Engineer: The target is a sigma 54 modulation/S30EA-like ribosomal protein from Sphaerotilaceae, possibly just one domain of it, and the binder is a nanobody.

Target sequence: MHIEFESRDPATTLLRDTLQQRLRSALRRLAWWVPHARVRLVDDNGPRGGQDKRCQLQLSPRQGPPVVVTAVADDWRTAFERALARAAQGLRRRHARQQDRPLLTGR

Starting nanobody: EVQLVESGGGLVQPGGSLRLSCAASGFNVYESTLSWVRQAPGKGLEWVSYILDGSSYTNYADSVKGRFTISRDNSKNTLYLQMNSLRAEDTASYYCARQGDGFDNSWVWGQGTLVTVSS

Predicted structure:
Amino acid sequence: MHIEFESRDPATTLLRDTLQQRLRSALRRLAWWVPHARVRLVDDNGPRGGQDKRCQLQLSPRQGPPVVVTAVADDWRTAFERALARAAQGLRRRHARQQDRPLLTGR
Amino acid sequence: EVQLVESGGGLVQPGGSLRLSCAASGFNVYESTLSWVRQAPGKGLEWVSYILDGSSYTNYADSVKGRFTISRDNSKNTLYLQMNSLRAEDTASYYCARQGDGFDNSWVWGQGTLVTVSS
């Protein structure tokens, strides 16, 4: 699995290896089917404050469109873990449908 | 309002070429993951290709790899599918789709454009 890490915030530099290792570990049983992933971290800096750390996780299986999930939290790690849980669930469902040649519903 | 309008379909001979366009409004094509999906007469939907948001990363179904090229022009806010070496089995309605945040239930679809490959 090739993992791209994208962030403009220098504070995330130390998270790169940890989040990549966490992603590889979480998806180890699907790694052959998912050759590419991207972790994008964004600080929203909105006027509301609070939950301003955003993580977009994109998982690109060998066949079919990517699974793209975004989560927001007070810190980068929590946002990442939320995105990972949702994306992994969606990926497992799609992998099961792919073996039965499922239809893309558009819904 | 988010809209996608496909064009460029038509009748073409086997071995020919065709370029489909998908004009987008209500969002920037560069900032969205976009797909081409097709439906042959009487068949289910088949994913064809996608291009990632904020990236030049692309992927293709094995059935079209090497023959089809997905691209986008950010200045025209338009997605393209260049189809070369067309075969009869490429006959389908072709749809562009924007993948939303989350799974299948936030996708936006165009109305489709028909491609017929016939000798």
């Amino acid at each position: 699995m090739h993992i791209e890490f994208e962030s403009r915030d220098p504070a995330t530099t130390l998270l790169r290896d940890t989040l990549q290792q966490r992603l590889r570990s979480a998806l180890r049983r699907l790694a052959w089917w998912v050759p590419h992933a991207r972790v994008r971290l964004v600080d929203d800096n909105g006027p509301r404050g609070g939950q301003d750390k955003r993580c977009q996780l994109q998982l690109s299986p060998r066949q079919g469109p990517p699974v793209v999930v975004t989560a927001v939290a007070d810190d980068w790690r929590t946002a990442f873990e939320r995105a990972l849980a949702r994306a992994a669930q969606g990926l497992r469902r799609r992998h099961a449908r792919q073996q039965d040649r499922p239809l893309l519903t558009g819904r | 309002e988010v809209q996608l309008v496909e064009s460029g379909g038509g009748l073409v001979q086997p071995g020919g070429s065709l370029r489909l366009s998908c004009a987008a409004s209500g969002f920037n094509v560069y900032e969205s993951t976009l797909s081409w999906v097709r439906q042959a007469p009487g068949k289910g939907l088949e994913w064809v290709s996608y291009i990632l948001d904020g990236s030049s990363y692309t992927n293709y179904a094995d059935s079209v790899k090497g023959r089809f090229t997905i691209s986008r022009d950010n200045s025209k806010n338009t997605l393209y599918l260049q189809m070369n070496s067309l075969r009869a089995e490429d006959t389908a309605s072709y749809y562009c789709a924007r993948q939303g945040d989350g799974f299948d239930n936030s996708w936006v679809w165009g109305q489709g454009t028909l491609v017929t490959v016939s000798s």

Which site are we considering?

Analyst: A stretch of β-strands, with neighboring loops and part of a helix. All structures and binding effects here are computed, and none is measured. Numbering runs sequentially along each chain, without an antibody scheme.

Engineer: The first trial is Asp101→Glu/Asp104→Asn, in the binder's CDR3. The starting design has no reliable pose, so neither aspartate has known contacts. Does this improve affinity?

Analyst: Yes, predicted affinity improves, making this the best design so far. Glu101 hydrogen-bonds to the target's Gln56 and Thr70 and lies against Val68, while Asn104 finds no lasting partner. Glutamate's longer reach may help, but so may removing the charge at 104.

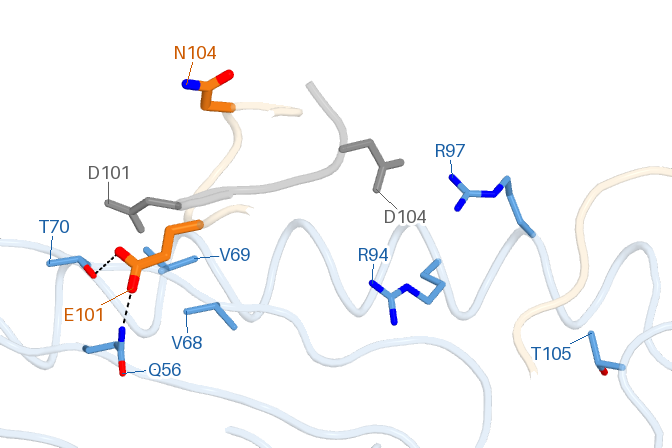
Asp101→Glu/Asp104→Asn near target Gln56, Val68 and Thr70, with old side chains gray, new ones orange and target residues blue. In every panel, a dashed line is a polar contact in that particular model; a bond that most other predictions lack is treated as absent in the text.

Engineer: Thr33 in CDR1 hydrogen-bonds to target Gln58 and touches Pro66. Asp53 in CDR2 forms salt bridges with target Arg38 and Arg40, plus a backbone hydrogen bond to Arg38. What happens with Thr33→Val/Asp53→Ser?

Analyst: Predicted binding improves, and both mutations are carried forward. Val33 rests against Pro66 and Val68. Ser53 bonds through its backbone to Arg38 and Gln58, with a further hydrogen bond to Gln58. Elsewhere, the binder's Glu31 pairs with Arg40, Gly54 bonds to Arg38, and Ser55 to Glu4. A better nonpolar match and a better-seated CDR2 may outweigh the lost salt bridges, though neither mutation is isolated.

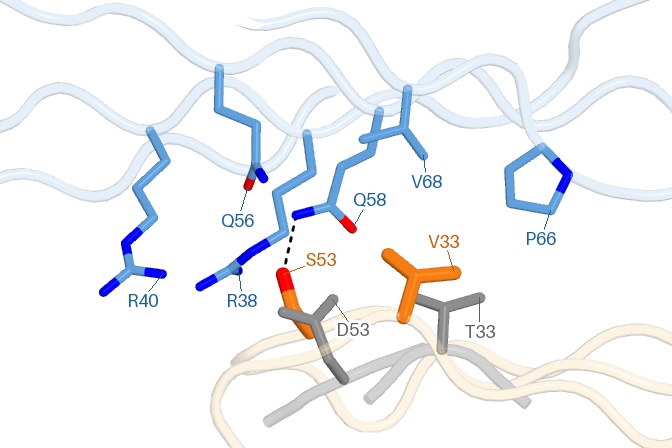
Thr33→Val/Asp53→Ser with target Arg38, Arg40, Gln58, Pro66 and Val68.

Engineer: Would Val33→Asn/Gly54→Val outcompete that design? Val33 covers target Pro66 and Val68, and Gly54 has its backbone bond to Arg38.

Analyst: No, it is predicted to lose heavily, with no dependable pose. Asparagine brings a polar amide to a nonpolar patch, and valine may crowd or strain the CDR2 turn. Either could be responsible.

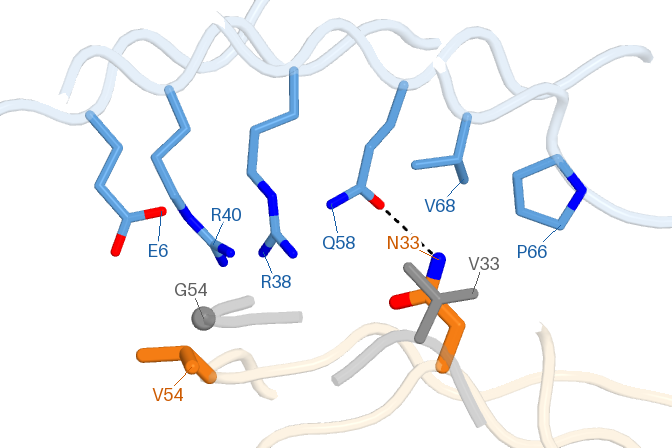
Val33→Asn/Gly54→Val with target Arg38, Gln58, Pro66 and Val68.

Engineer: Tyr57 in CDR2 lies against the target's His36 and Ser60. Can you tell me whether Tyr57→Thr improves affinity?

Analyst: No, predicted affinity drops, so tyrosine stays. Thr57 still touches His36 and hydrogen-bonds to Glu4, but loses Ser60. The broad ring probably covers this surface in a way the new bond cannot replace.

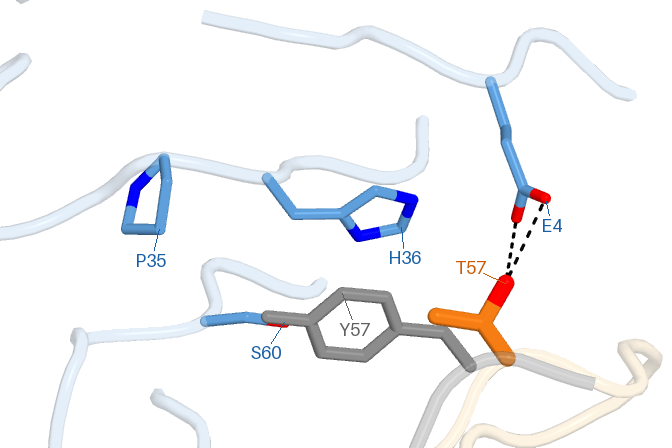
Tyr57→Thr with target Glu4, His36 and Ser60.

Engineer: Tyr50 in CDR2 hydrogen-bonds to target Ser60 and touches Pro65 and Pro66. Gln99 in CDR3 touches Pro66 and bonds to its backbone. What if we go with Tyr50→Phe/Gln99→Phe?

Analyst: Modelled binding is roughly unchanged, and neither is kept. Phe50 contacts Ser60 and both prolines, and Phe99 meets Val68. The pose shifts: the binder's Phe103 reaches Ala71 and Val72, and Trp107 reaches Pro66, but Val33 leaves Pro66 and Glu101 loses its bonds to Gln56 and Thr70. Gains and losses seem to cancel.

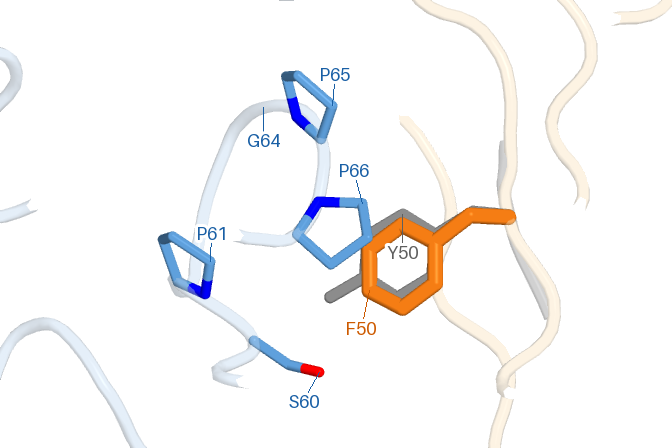
Tyr50→Phe with target Ser60, Pro65 and Pro66.

Engineer: Leu52 in CDR2 touches target Gln58 and Pro66. Would Leu52→Phe beat the best design so far?

Analyst: Plausibly not; the predictions have them evenly matched, and leucine stays. The ring spreads over His36, Ala37, Arg38, Gln58, Leu59 and Ser60, and the binder's Tyr57 and Asn59 gain bonds to Ser60. However, position 52 leaves Pro66 and Glu101 loses Gln56. Wider contact need not bring a predicted gain.

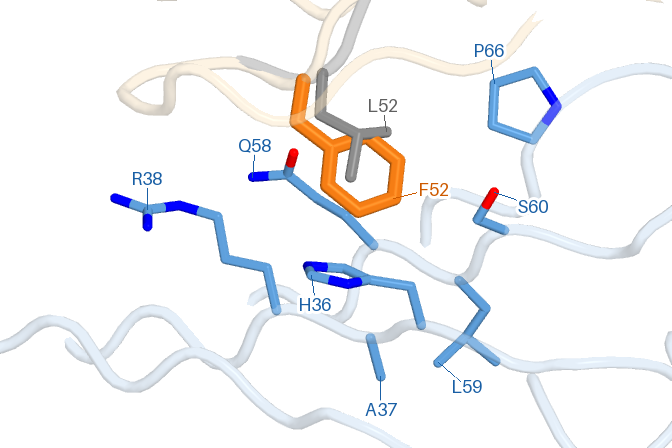
Leu52→Phe with target His36, Arg38, Gln58, Ser60 and Pro66.

Engineer: Ser53 bonds to target Arg38 and Gln58, while Phe103 in CDR3 leans on Arg86 in the helix. Does Ser53→Val/Phe103→Ile improve affinity?

Analyst: No, predicted affinity falls, and both are dropped. Val53 keeps the backbone bonds, but its side chain can only rest against Gln58, and Ile103 has no consistent contact. The binder's Val37 picks up Leu103 of the target, but Glu31 loses Arg40 and Val33 loses Val68. The missing hydroxyl, the missing ring or both could account for it.

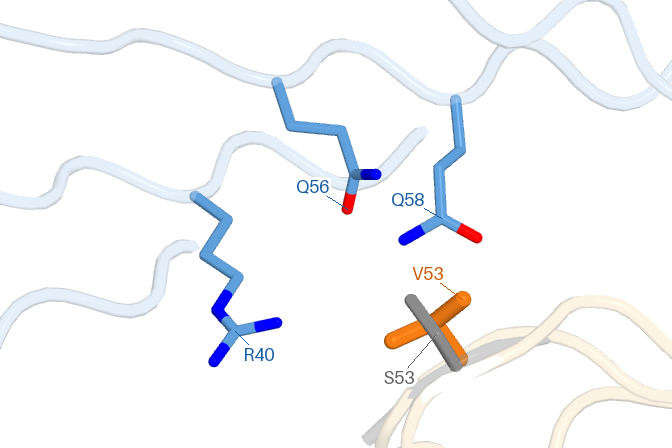
Ser53→Val with target Arg40, Gln56 and Gln58.

Engineer: Starting again from Ser53 and its bonds to Arg38 and Gln58, what happens with Ser53→Arg/Asn59→Arg? The binder's Asn59, also in CDR2, hydrogen-bonds to the backbone of target Pro61 and Arg62.

Analyst: Predicted binding gets much weaker, and no convincing pose emerges. Both mutations put long, positive side chains near target arginines, so repulsion and crowding are plausible, though the blame cannot be divided.

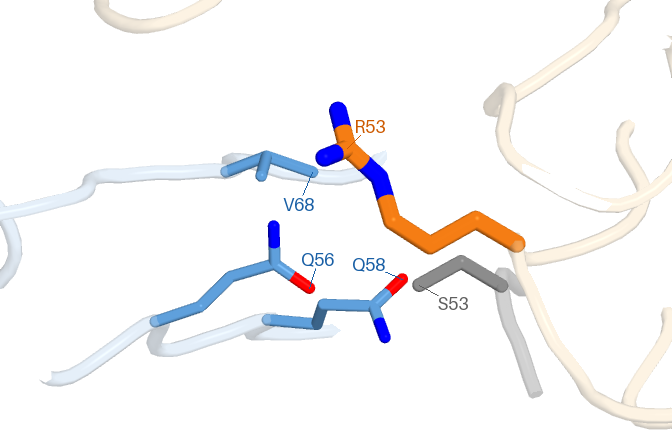
Ser53→Arg with target Gln56, Gln58 and Val68.

Engineer: Would Leu52→His/Ser53→Thr outcompete the best design so far? Leu52 contacts target Gln58 and Pro66, and Ser53 bonds to Arg38 and Gln58.

Analyst: No, it is expected to lose badly, and its placement is uncertain. Threonine keeps a hydroxyl but adds a branch that may not fit. Histidine is more polar than either leucine or phenylalanine, the residues tolerated at 52. Either change might unseat the loop.

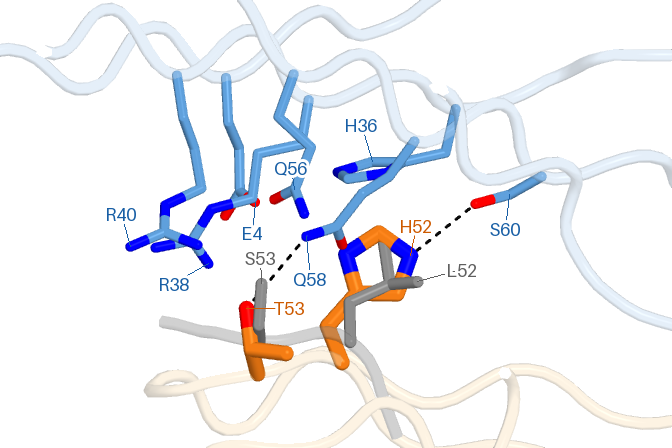
Leu52→His/Ser53→Thr with target His36, Arg38, Gln58 and Ser60.

Engineer: Glu31 in CDR1 forms a salt bridge with target Arg40. Does Glu31→Asp improve affinity?

Analyst: No, predicted affinity is steady, and glutamate stays. Asp31 makes the same salt bridge, probably because the flexible arginine can accommodate either length.

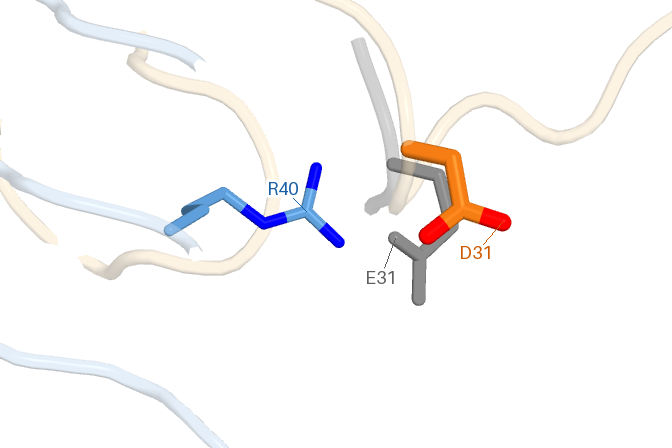
Glu31→Asp with target Arg40.

Engineer: What happens with Tyr50→Ile? The tyrosine bonds to target Ser60 and lies against Pro65 and Pro66.

Analyst: Predicted binding weakens sharply, leaving no trustworthy pose. The lost hydroxyl seems an insufficient explanation, since the variant containing Phe50 holds level. Isoleucine branches close to the backbone and may be the wrong shape here.

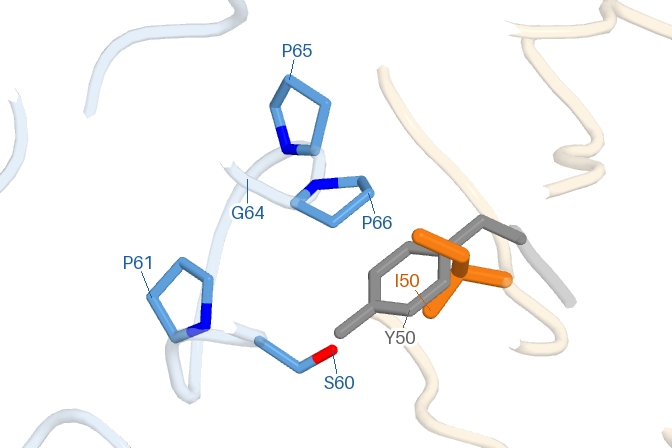
Tyr50→Ile with target Ser60, Pro65 and Pro66.

Engineer: Phe103 rests against target Arg86. Would Phe103→Trp win out?

Analyst: Plausibly not; they look evenly matched in the predictions, so phenylalanine stays. Trp103 lies against Gly90 instead. The larger ring seems to trade one spot on the helix for another.

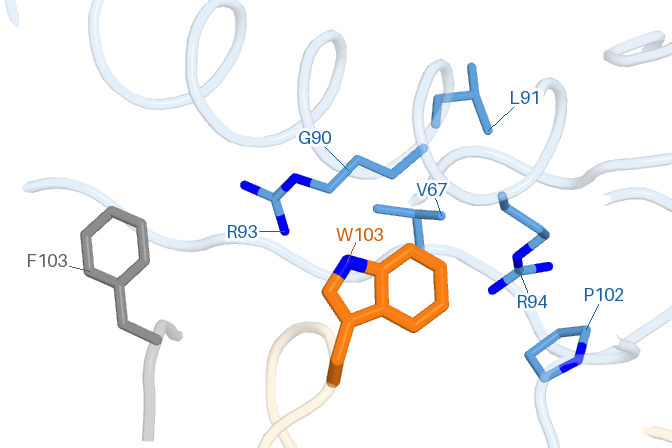
Phe103→Trp with target Val67, Gly90, Leu91 and Arg94, the old binder laid onto the new pose.

Engineer: Does Ser53→Glu alone improve affinity? Serine has those bonds to target Arg38 and Gln58.

Analyst: No, predicted affinity drops steeply, and there is no reliable pose. An acid might seem suited to the nearby arginines, and the earlier Asp53 does pair with them. Glutamate is longer, though, which suggests that fit matters more here than charge.

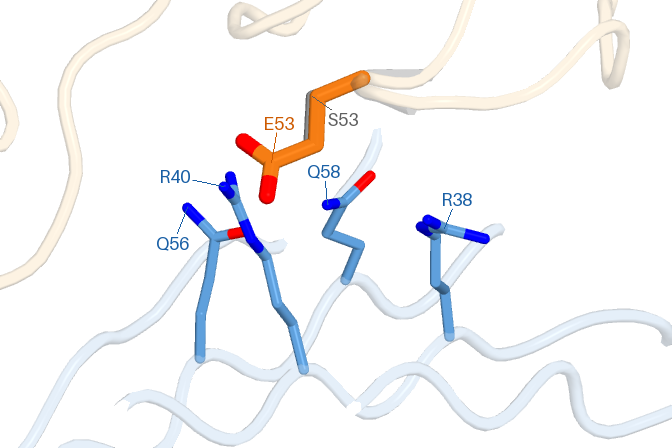
Ser53→Glu with target Arg38, Arg40 and Gln58, the variant laid onto the earlier design's pose.

Engineer: What about Tyr50→Met, again replacing the ring that bonds to target Ser60 and touches Pro65 and Pro66?

Analyst: Predicted binding improves, giving a new best design so far. Met50 touches only Pro66, while the binder's framework Asp62 gains a backbone hydrogen bond to Gln63. The contacts don't fully explain the gain. Methionine is flexible and unbranched, so it may let the surfaces settle together where isoleucine cannot.

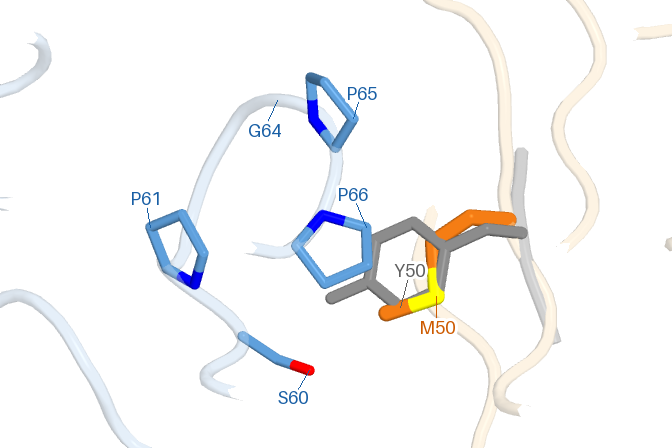
Tyr50→Met with target Ser60, Pro65 and Pro66.

Engineer: Gln99 touches target Pro66 and hydrogen-bonds to its backbone. Would Gln99→Val outcompete the Met50 design?

Analyst: Yes, it is predicted to, and it is carried forward. Val99 gives up the hydrogen bond and sits against both Pro66 and Val68. The binder's Met50 adds contact with Ser60, Asp62 with Gln63, and Glu101 with Val69, although Leu52 leaves Pro66. A compact nonpolar side chain probably suits this patch, whereas the bulkier Phe99 comes with a shifted pose in its paired trial.

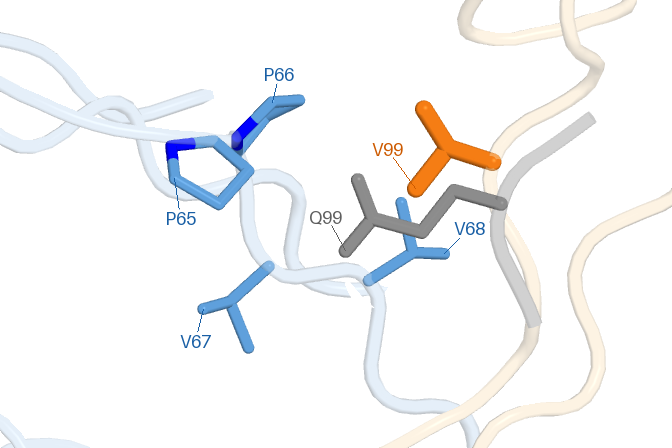
Gln99→Val with target Pro66, Val67 and Val68.

Engineer: In this updated design, Glu31 still pairs with target Arg40. Does Glu31→Asp improve affinity here?

Analyst: No, computed affinity is again steady, and glutamate remains. The salt bridge persists, and the binder's Phe103 adds a contact with Leu91 to no evident benefit. Either acid appears to serve.

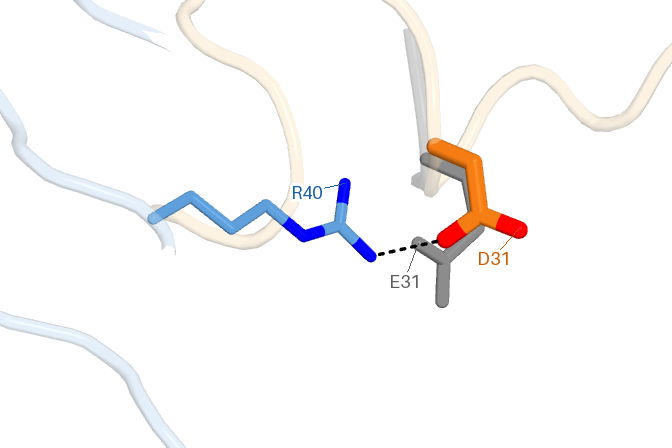
Glu31→Asp in the updated design, with target Arg40.

Engineer: Glu101 now touches target Val69 and Thr70, hydrogen-bonds to Thr70's side chain and backbone, and forms a salt bridge with Arg86. What happens with Glu101→Trp?

Analyst: Predicted binding gets far weaker, so glutamate stays. Trp101 lies against Val68 and Thr70 without the hydrogen bonds or salt bridge, and the binder's Phe103 loses Val67, Ala87 and Gly90. The carboxylate probably anchors CDR3 and helps position that neighboring ring.

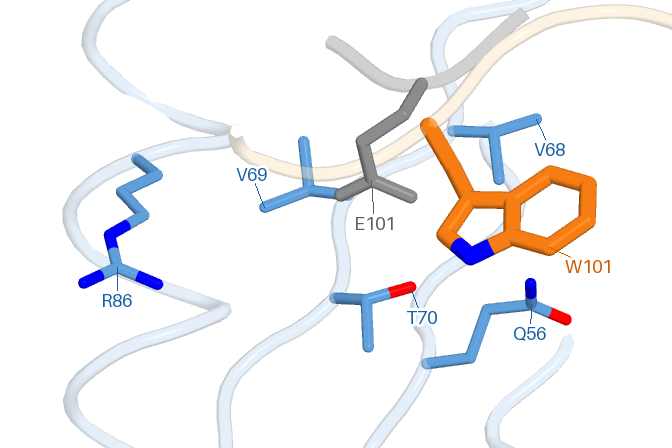
Glu101→Trp with target Val68, Val69, Thr70 and Arg86.

Engineer: Which design is best overall?

Analyst: The one carrying Thr33→Val/Tyr50→Met/Asp53→Ser/Gln99→Val/Asp101→Glu/Asp104→Asn. It is predicted to bind far better than the start, with a confidently modelled interface.

Final nanobody: EVQLVESGGGLVQPGGSLRLSCAASGFNVYESVLSWVRQAPGKGLEWVSMILSGSSYTNYADSVKGRFTISRDNSKNTLYLQMNSLRAEDTASYYCARVGEGFNNSWVWGQGTLVTVSS

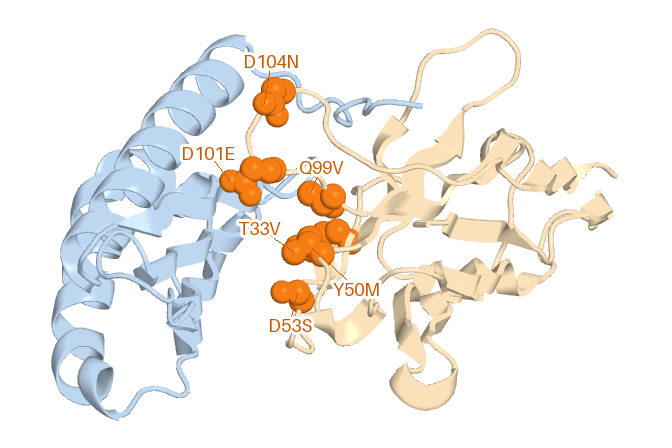
The whole final complex, with the target pale blue, the binder pale orange and side chains that differ from the start as orange spheres.

Engineer: So what does this target want from a binder?

Analyst: The predictions favor nonpolar cover over the target's Pro66 and Val68, supplied by compact valines at binder positions 33 and 99 and a flexible methionine at 50. Around that patch they favor well-fitted polar groups: small Ser53 beside Gly54 for Arg38 and Gln58, Glu101 for Thr70 and Arg86, and either acid at 31 for Arg40. Tyr57 covers His36 and Ser60, and either phenylalanine or tryptophan at 103 meets the helix.

In the model, the binder's Asn59 also holds the backbone of Pro61 and Arg62, and Gly102 pairs backbone to backbone with Val68. Framework residues contribute too, with Trp47 against Gly64 and Pro65, Leu45 against Leu104, and Asp62 bonded to Gln63.

The predictions argue against isoleucine at 50, glutamate at 53, threonine at 57 and tryptophan at 101. With less certainty, because the mutations come in pairs, they also disfavor polar residues at 33 or 52, branching at 53 or 54, isoleucine at 103, and arginines in CDR2 facing the target's own.